A phenylalanine on a strand, with an arginine and a leucine nearby, marked the site addressed by this 91-residue minibinder. The target was an acetyl-CoA sensor PanZ family protein from Kistimonas, or possibly one domain of it. Every structure and outcome below came from computation, and no binding was measured.

Target sequence: MPILLEVLPIQPTPSDLNDLQKIYQDAPDGLLPESCNIEDIAALLTTLRPDASTQLYGARFNDRLLGAVAVKETTQALTTSYLCVRKVTRNRGVGKRIMDVLNQIADEQNRALHCAVPKDLQPSALPAWLKAQL

Starting binder: MRRFEDAFRRLFARTMRQGGRADKEELKEEFTSLLEEFREENEDFDFDSLFFELMSENRLDFDEENADKMNIFLDIYDIHEDYFAERRRRQ

Predicted structure:
Amino acid sequence: MPILLEVLPIQPTPSDLNDLQKIYQDAPDGLLPESCNIEDIAALLTTLRPDASTQLYGARFNDRLLGAVAVKETTQALTTSYLCVRKVTRNRGVGKRIMDVLNQIADEQNRALHCAVPKDLQPSALPAWLKAQL
Amino acid sequence: MRRFEDAFRRLFARTMRQGGRADKEELKEEFTSLLEEFREENEDFDFDSLFFELMSENRLDFDEENADKMNIFLDIYDIHEDYFAERRRRQ
């Protein structure tokens, strides 16, 4: 699978910021807080990385990001939030690839992998890769 | 009635035959011009169905064999999204 999971820098490139907007414009209702303005890049990044213990991972295919997930690290666990994949690429294994790599990272670190799902996310709006985590 | 769709499919097929040698700026110009030429016919066009069919017909997937073609497909997909995003801002 030619999709690589990367930790994005604190200041992602303009191209990667554009890709992040496209990713989260496809987010199901309830994934992001209602206060998050996706068109405001700074607001989006603050939502995804609210503190220093949270890193933003991107799923890269060649020059573009096709998916992203926020990962909060504690001593005992990696906790994913805001997992999202571009609509056009859904059901092609991108979400599964993201979660497979995170499972490997957690195992290598002797940490559990937890998936945080917002309370307001409608079950009918769950992507297949998110349903597999519940 | 299907003049836009036929034109789009022909340009898509030609682009896929060129493969990884397609210049991204040239692709943007070609597909944007096509979209503008047929703007009346494409306003309510079902692009989701079109792109799903194109992906299936060309057997595109995320594997090493199809990676170059999938990348070109995504370039074209993004061009169309950007075109309609810009068109909405101007209205």
């Amino acid at each position: 699978m030619p999709i690589l999971l990367e930790v994005l820098p604190i200041q992602p490139t303009p191209s990667d910021l554009n890709d992040l907007q496209k990713i989260y414009q496809d987010a199901p209702d309830g994934l992001l807080p209602e206060s998050c303005n996706i068109e405001d890049i700074a607001a989006l990044l603050t939502t995804l990385r609210p503190d220093a213990s949270t890193q933003l991972y991107g799923a890269r295919f060649n020059d573009r990001l096709l998916g992203a997930v926020a990962v909060k690290e504690t001593t005992q666990a990696l906790t994913t939030s805001y997992l999202c994949v571009r609509k056009v690429t859904r059901n092609r294994g991108v979400g599964k690839r993201i979660m497979d790599v995170l499972n490997q990272i957690a195992d290598e670190q002797n940490r559990a992998l937890h998936c945080a799902v917002p309370k307001d996310l409608q079950p009918s709006a769950l992507p297949a890769w998110l349903k597999a985590q519940l | 009635m299907r003049r836009f769709e036929d034109a789009f499919r022909r340009l898509f097929a030609r682009t896929m035959r060129q493969g990884g040698r397609a210049d991204k700026e040239e692709l943007k110009e070609e597909f944007t011009s096509l979209l503008e030429e047929f703007r009346e016919e494409n306003e309510d066009f079902d692009f989701d169905s079109l792109f799903f069919e194109l992906m299936s017909e060309n057997r595109l997937d995320f594997d090493e064999e199809n990676a170059d073609k999938m990348n070109i497909f995504l370039d074209i997909y993004d061009i169309h999204e950007d075109y309609f995003a810009e068109r909405r801002r101007r209205q």

The binder's loop residue Phe62 lay against the target's Ile3, Phe61, Leu66, Thr89, Arg92 and Val94. Binder helices 4 and 5 covered the target's Val88 and formed salt bridges with its Lys22, Arg64, Arg86 and Lys87. Each step mutated the reference, the best binder so far.

## Step 1: N71S

The binder's Asn71, in helix 5, rested against the target's Asn62. With serine there, the design ranked about the same, and the reference stayed. Ser71 touched target Phe61 and hydrogen-bonded to Asn62 and, through backbone, Arg64, apparently an even trade.

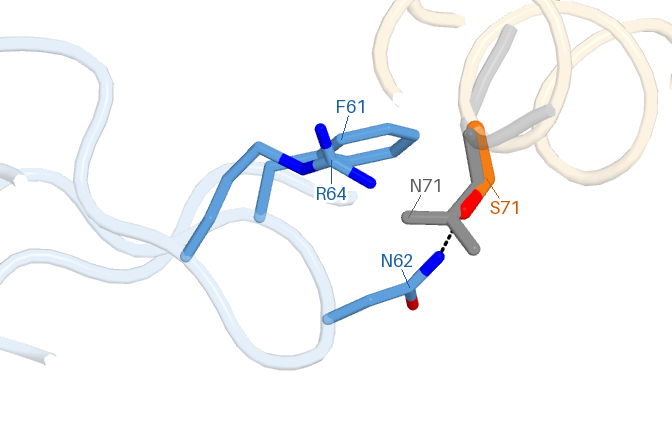
N71S near target Phe61, Asn62 and Arg64, with the old side chain gray, the new one orange and target residues blue. Here and below, any dashes link polar atoms that lie close in one sampled model; the text follows the consensus of the predictions, so the two can differ.

## Step 2: R39F, D63S, M70F

Binder Met70, in helix 5, lay on target Phe61, loop residue Asp63 grazed target Pro2, and Arg39 in helix 3 had no stable contact. Together the mutations were predicted to improve binding, and all three entered the reference. Phe70 reached both Phe61 and Leu66 of the target, Ser63 brushed its Met1 and Phe61, and Phe39 stayed clear. Wider hydrophobic coverage by the ring was a plausible cause, though not an isolated one.

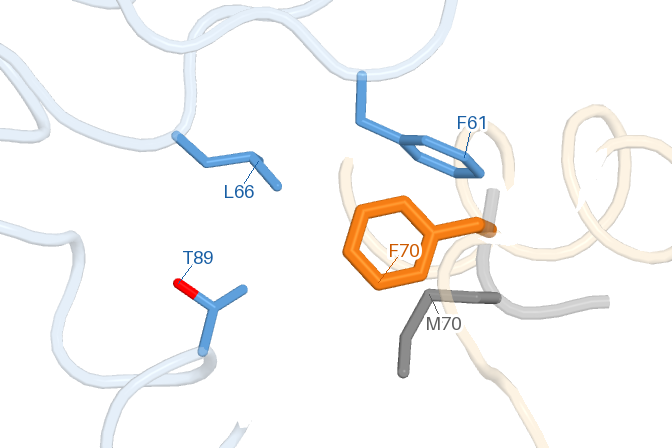
M70F with target Phe61, Leu66 and Thr89.

## Step 3: L74Q

The binder's Leu74, in helix 5, leaned on the target's Arg64. Glutamine made the modelled interaction much weaker and was discarded. It still met Arg64, but contacts elsewhere were rearranged, and binder Phe73 left target Val88. An amide probably suited the nonpolar stem of the arginine less well than leucine did.

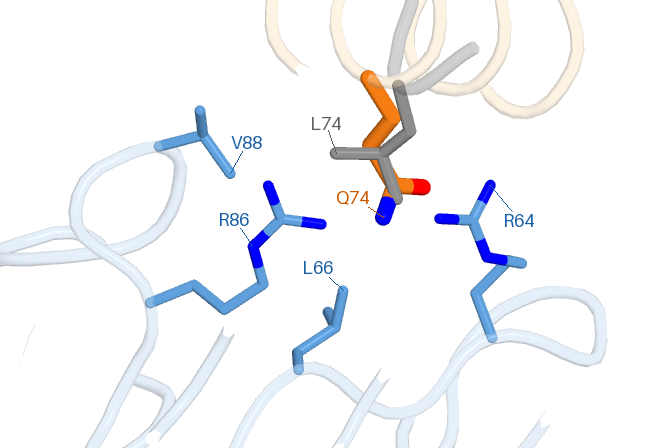
L74Q with target Arg64, Leu66, Arg86 and Val88.

## Step 4: L60F, F70G, L74W

Binder loop residue Leu60 skimmed target Arg92, while Phe70 covered target Phe61 and Leu66, and Leu74 met Arg64. The triple mutant ranked far lower and was dropped. It could not be placed reliably on the target. Glycine may have left a cavity and loosened the helix, or tryptophan may have crowded the interface.

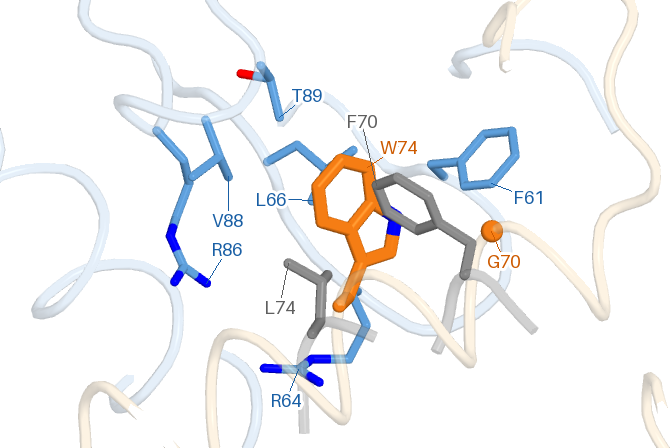
L74W and F70G with target Phe61, Arg64, Leu66, Arg86, Val88 and Thr89.

## Step 5: D61G, S63L, N71T

The binder's Asp61 and Ser63 lightly touched target Phe61, with Ser63 also near Met1, and Asn71 hydrogen-bonded to target Asn62. These mutations were expected to hurt greatly and were not kept. Thr71 retained the bond, Leu63 settled on Phe61, and Gly61 lost contact. The binder shifted, and its Phe62 left target Ile3 and Phe61, perhaps because the loop had been reshaped.

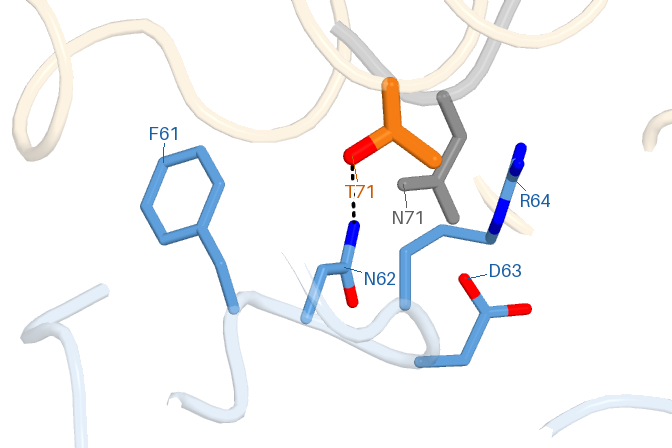
N71T with target Phe61, Asn62, Asp63 and Arg64.

## Step 6: M55W

Met55, in binder helix 4, lay along the target's Arg92. Tryptophan strengthened the modelled interaction and joined the reference. It kept the same partner, while binder Phe70 gained target Thr89 and Asp48 lost its packing against target Lys87. The broad indole likely offered arginine a better surface, possibly with cation–π attraction.

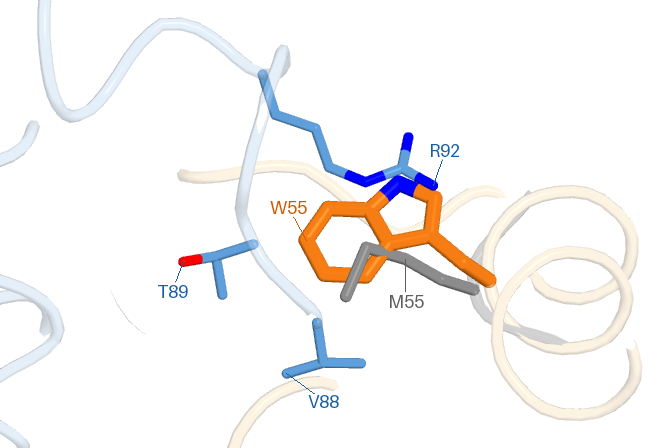
M55W with target Val88, Thr89 and Arg92.

## Step 7: F73L

The binder's Phe73, in helix 5, sat against target Val88. Leucine was predicted to impair binding severely, so phenylalanine remained. Leu73 made no lasting contact, and binder Phe51 met Val88 instead, evidently without compensating. This position seemed to need the ring's reach as well as hydrophobicity.

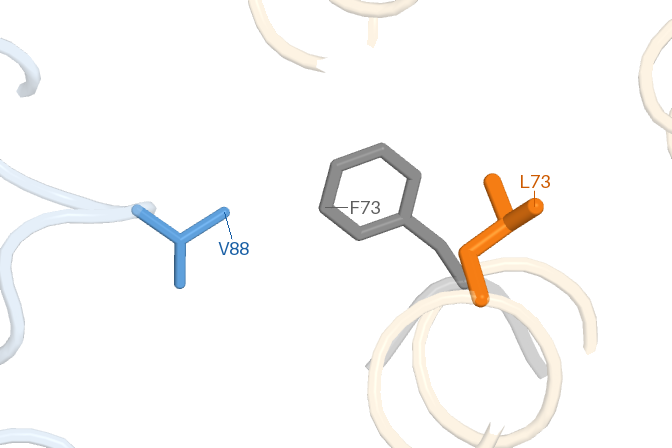
F73L with target Val88.

## Step 8: A67M, F70L, E81N

In helix 5, binder Ala67 touched target Phe61 and Asn62, and Phe70 spanned Phe61, Leu66 and Thr89. Binder Glu81 paired with target Lys22 and Arg86, close to the like-charged Asp26. The variant ranked lower and was set aside. Met67 and Leu70 retained only Phe61, and Asn81 merely grazed Arg86. Reduced packing and lost salt bridges could both have contributed.

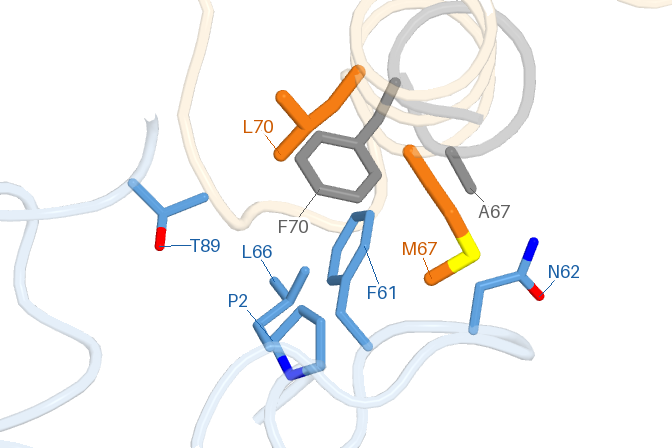
A67M and F70L with target Pro2, Phe61, Asn62, Leu66 and Thr89.

## Step 9: F39Y

Binder Phe39 had no steady partner on the target. Tyrosine left predicted binding essentially unchanged and was not adopted. It also stayed off the interface, so its hydroxyl presumably had nothing to engage.

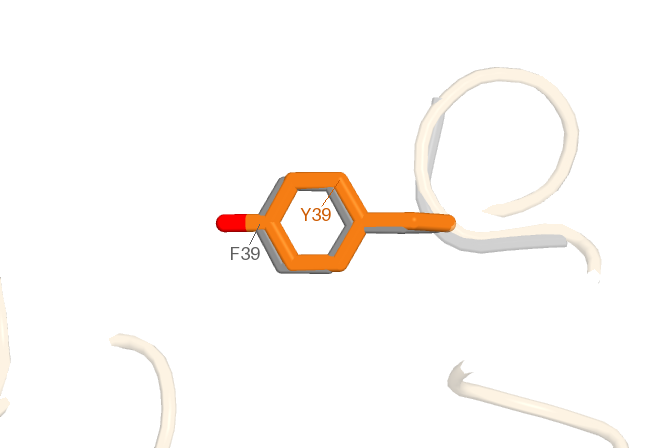
F39Y, with no target residue close enough to draw.

## Step 10: F51I, D78E, D82N

Phe51, in binder helix 4, brushed target Val88. In helix 5, Asp78 paired with target Arg64 and Arg86, touched Lys22 and lay near the like-charged Asp19, while Asp82 paired with Lys22. The modelled interaction became much weaker, and the reference stood. Ile51 and Glu78 kept the same partners, Asn82 offered only a hydrogen bond, and binder Asn71 lost its bond to target Asp63. Losing a charge may have mattered, but these modest changes hardly explained so large a drop.

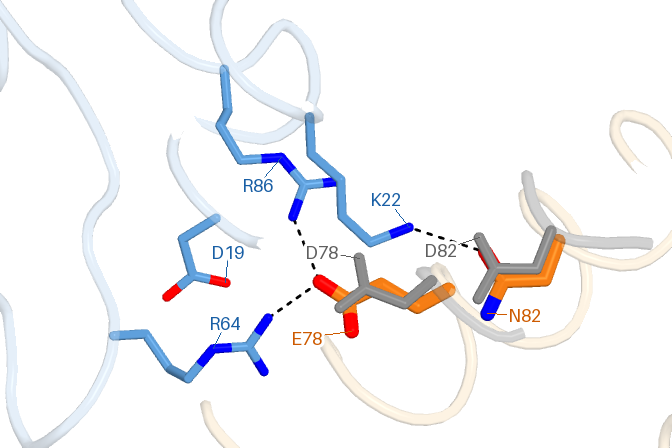
D78E and D82N with target Asp19, Lys22, Arg64 and Arg86.

## Step 11: E64K

The binder's loop residue Glu64 was in faint contact with target Met1. Reversing its charge was expected neither to help nor to hurt, and glutamate stayed. Lys64 lay more fully against Met1, suggesting that this peripheral contact counted for little.

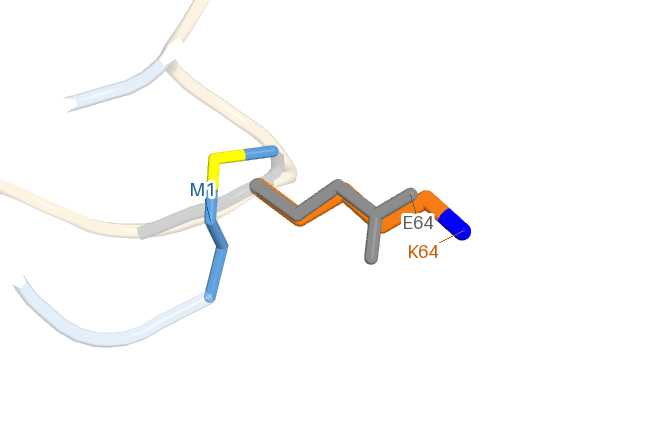
E64K with target Met1.

## Step 12: D48Y, L74V, D82A

Binder Asp48, in helix 4, paired with target Lys87, and Asp82 with Lys22, while Leu74 rested on target Arg64 and Arg86. This combination ranked far lower and was rejected. Tyr48 only packed against Lys87, Ala82 lost contact, and the shorter Val74 scarcely reached the arginines. Binder Glu81 also lost its salt bridges, so both charge pairing and packing probably suffered.

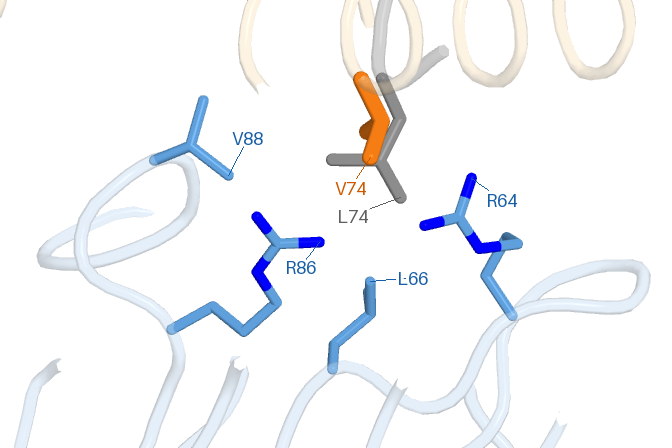
L74V with target Arg64, Leu66, Arg86 and Val88.

## Step 13: F52N

Phe52, in binder helix 4, just reached target Arg92. The ranking held about level with asparagine, which was not carried forward. Asn52 hydrogen-bonded to Arg92, but an exposed bond may gain little over one to water.

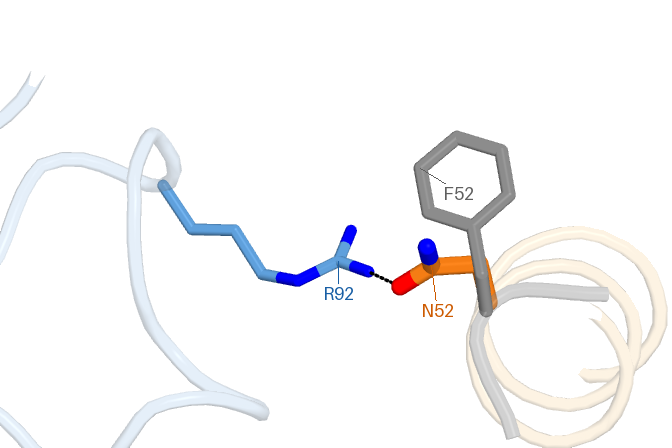
F52N with target Arg92.

## Step 14: N71Q

The binder's Asn71 hydrogen-bonded to the target's Asn62 and Asp63. Glutamine made no clear difference to predicted binding, leaving the reference intact. Gln71 kept only the Asn62 bond, and nearby contacts shifted slightly. As with serine, the position appeared to tolerate another neutral polar residue.

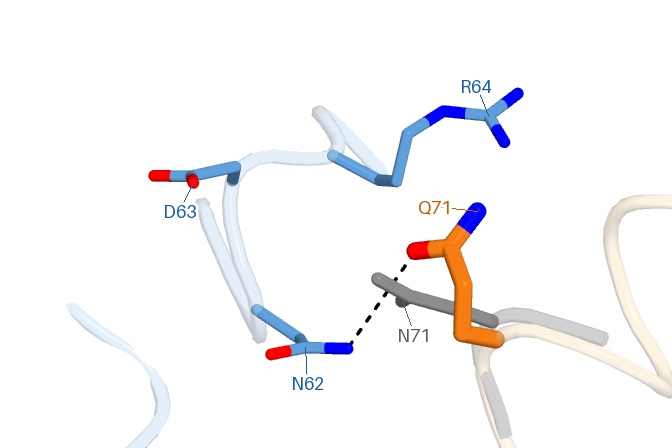
N71Q with target Asn62, Asp63 and Arg64.

## Step 15: D61Y, F62Y, F70T

Binder Asp61 grazed target Phe61, Phe62 occupied the largely hydrophobic patch, and Phe70 covered target Phe61, Leu66 and Thr89. The mutations were predicted to impair binding sharply and were abandoned. Tyr61 made no steady contact, Tyr62 kept phenylalanine's partners, and Thr70 held only Phe61. Lost coverage at position 70 or a poorly hydrated hydroxyl at 62 could have been responsible.

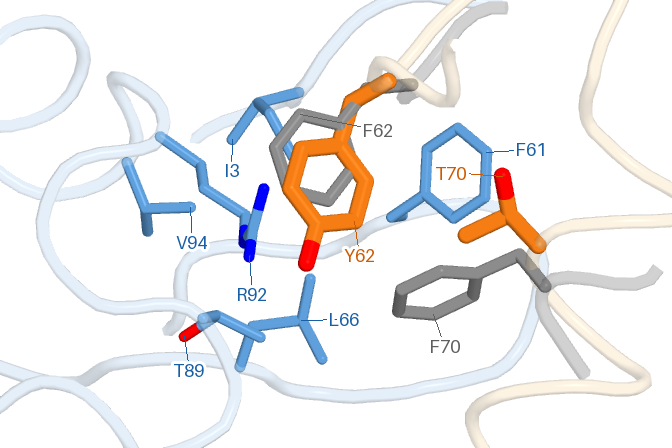
F62Y and F70T with target Ile3, Phe61, Leu66, Thr89, Arg92 and Val94.

## Step 16: A67F, N71R, Y77K

Binder Ala67 touched target Phe61 and Asn62, Asn71 bonded to target Asn62 and Asp63, and Tyr77 in helix 5 lay on target Val88. The trio was expected to hurt and was not retained. Phe67 added a backbone hydrogen bond to Asn62, Arg71 only brushed that residue, and Lys77 still met Val88. Asn71's lost bonds, or added positive charge near a basic surface, may have been the cost.

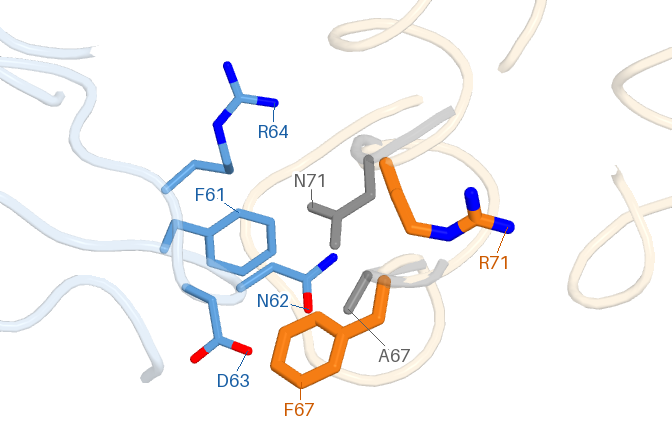
A67F and N71R with target Phe61, Asn62, Asp63 and Arg64.

## What the target wants

The best design carried R39F, M55W, D63S and M70F. It ranked higher than the start, and its interface was predicted with confidence.

Final binder: MRRFEDAFRRLFARTMRQGGRADKEELKEEFTSLLEEFFEENEDFDFDSLFFELWSENRLDFSEENADKFNIFLDIYDIHEDYFAERRRRQ

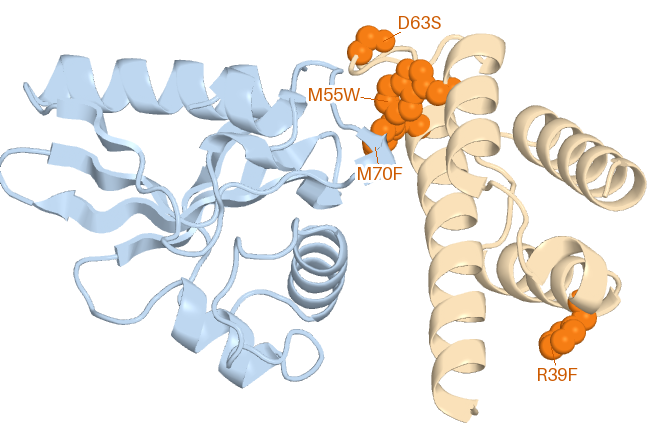
The final complex, with the target pale blue, the binder pale orange and side chains that differ from the start as orange spheres.

The predictions favored large nonpolar side chains at the center. The clearest evidence supported binder Trp55 against target Arg92, Phe73 against Val88, and Leu74 against Arg64 and Arg86. Binder Phe62 and Phe70 covered the patch around target Phe61, Leu66 and Thr89, though neither was tested alone.

Around this core, the models favored keeping acidic residues at binder positions 48, 78, 81 and 82, facing the target's lysines and arginines. That evidence came from combined mutations, and the binder's Asp75, paired with target Arg64, was never varied. Binder positions 39, 52, 64 and 71 tolerated the single substitutions tried. The changes to avoid, by prediction, were shrinking the central aromatics, making position 74 polar, and stripping charge from the acidic rim.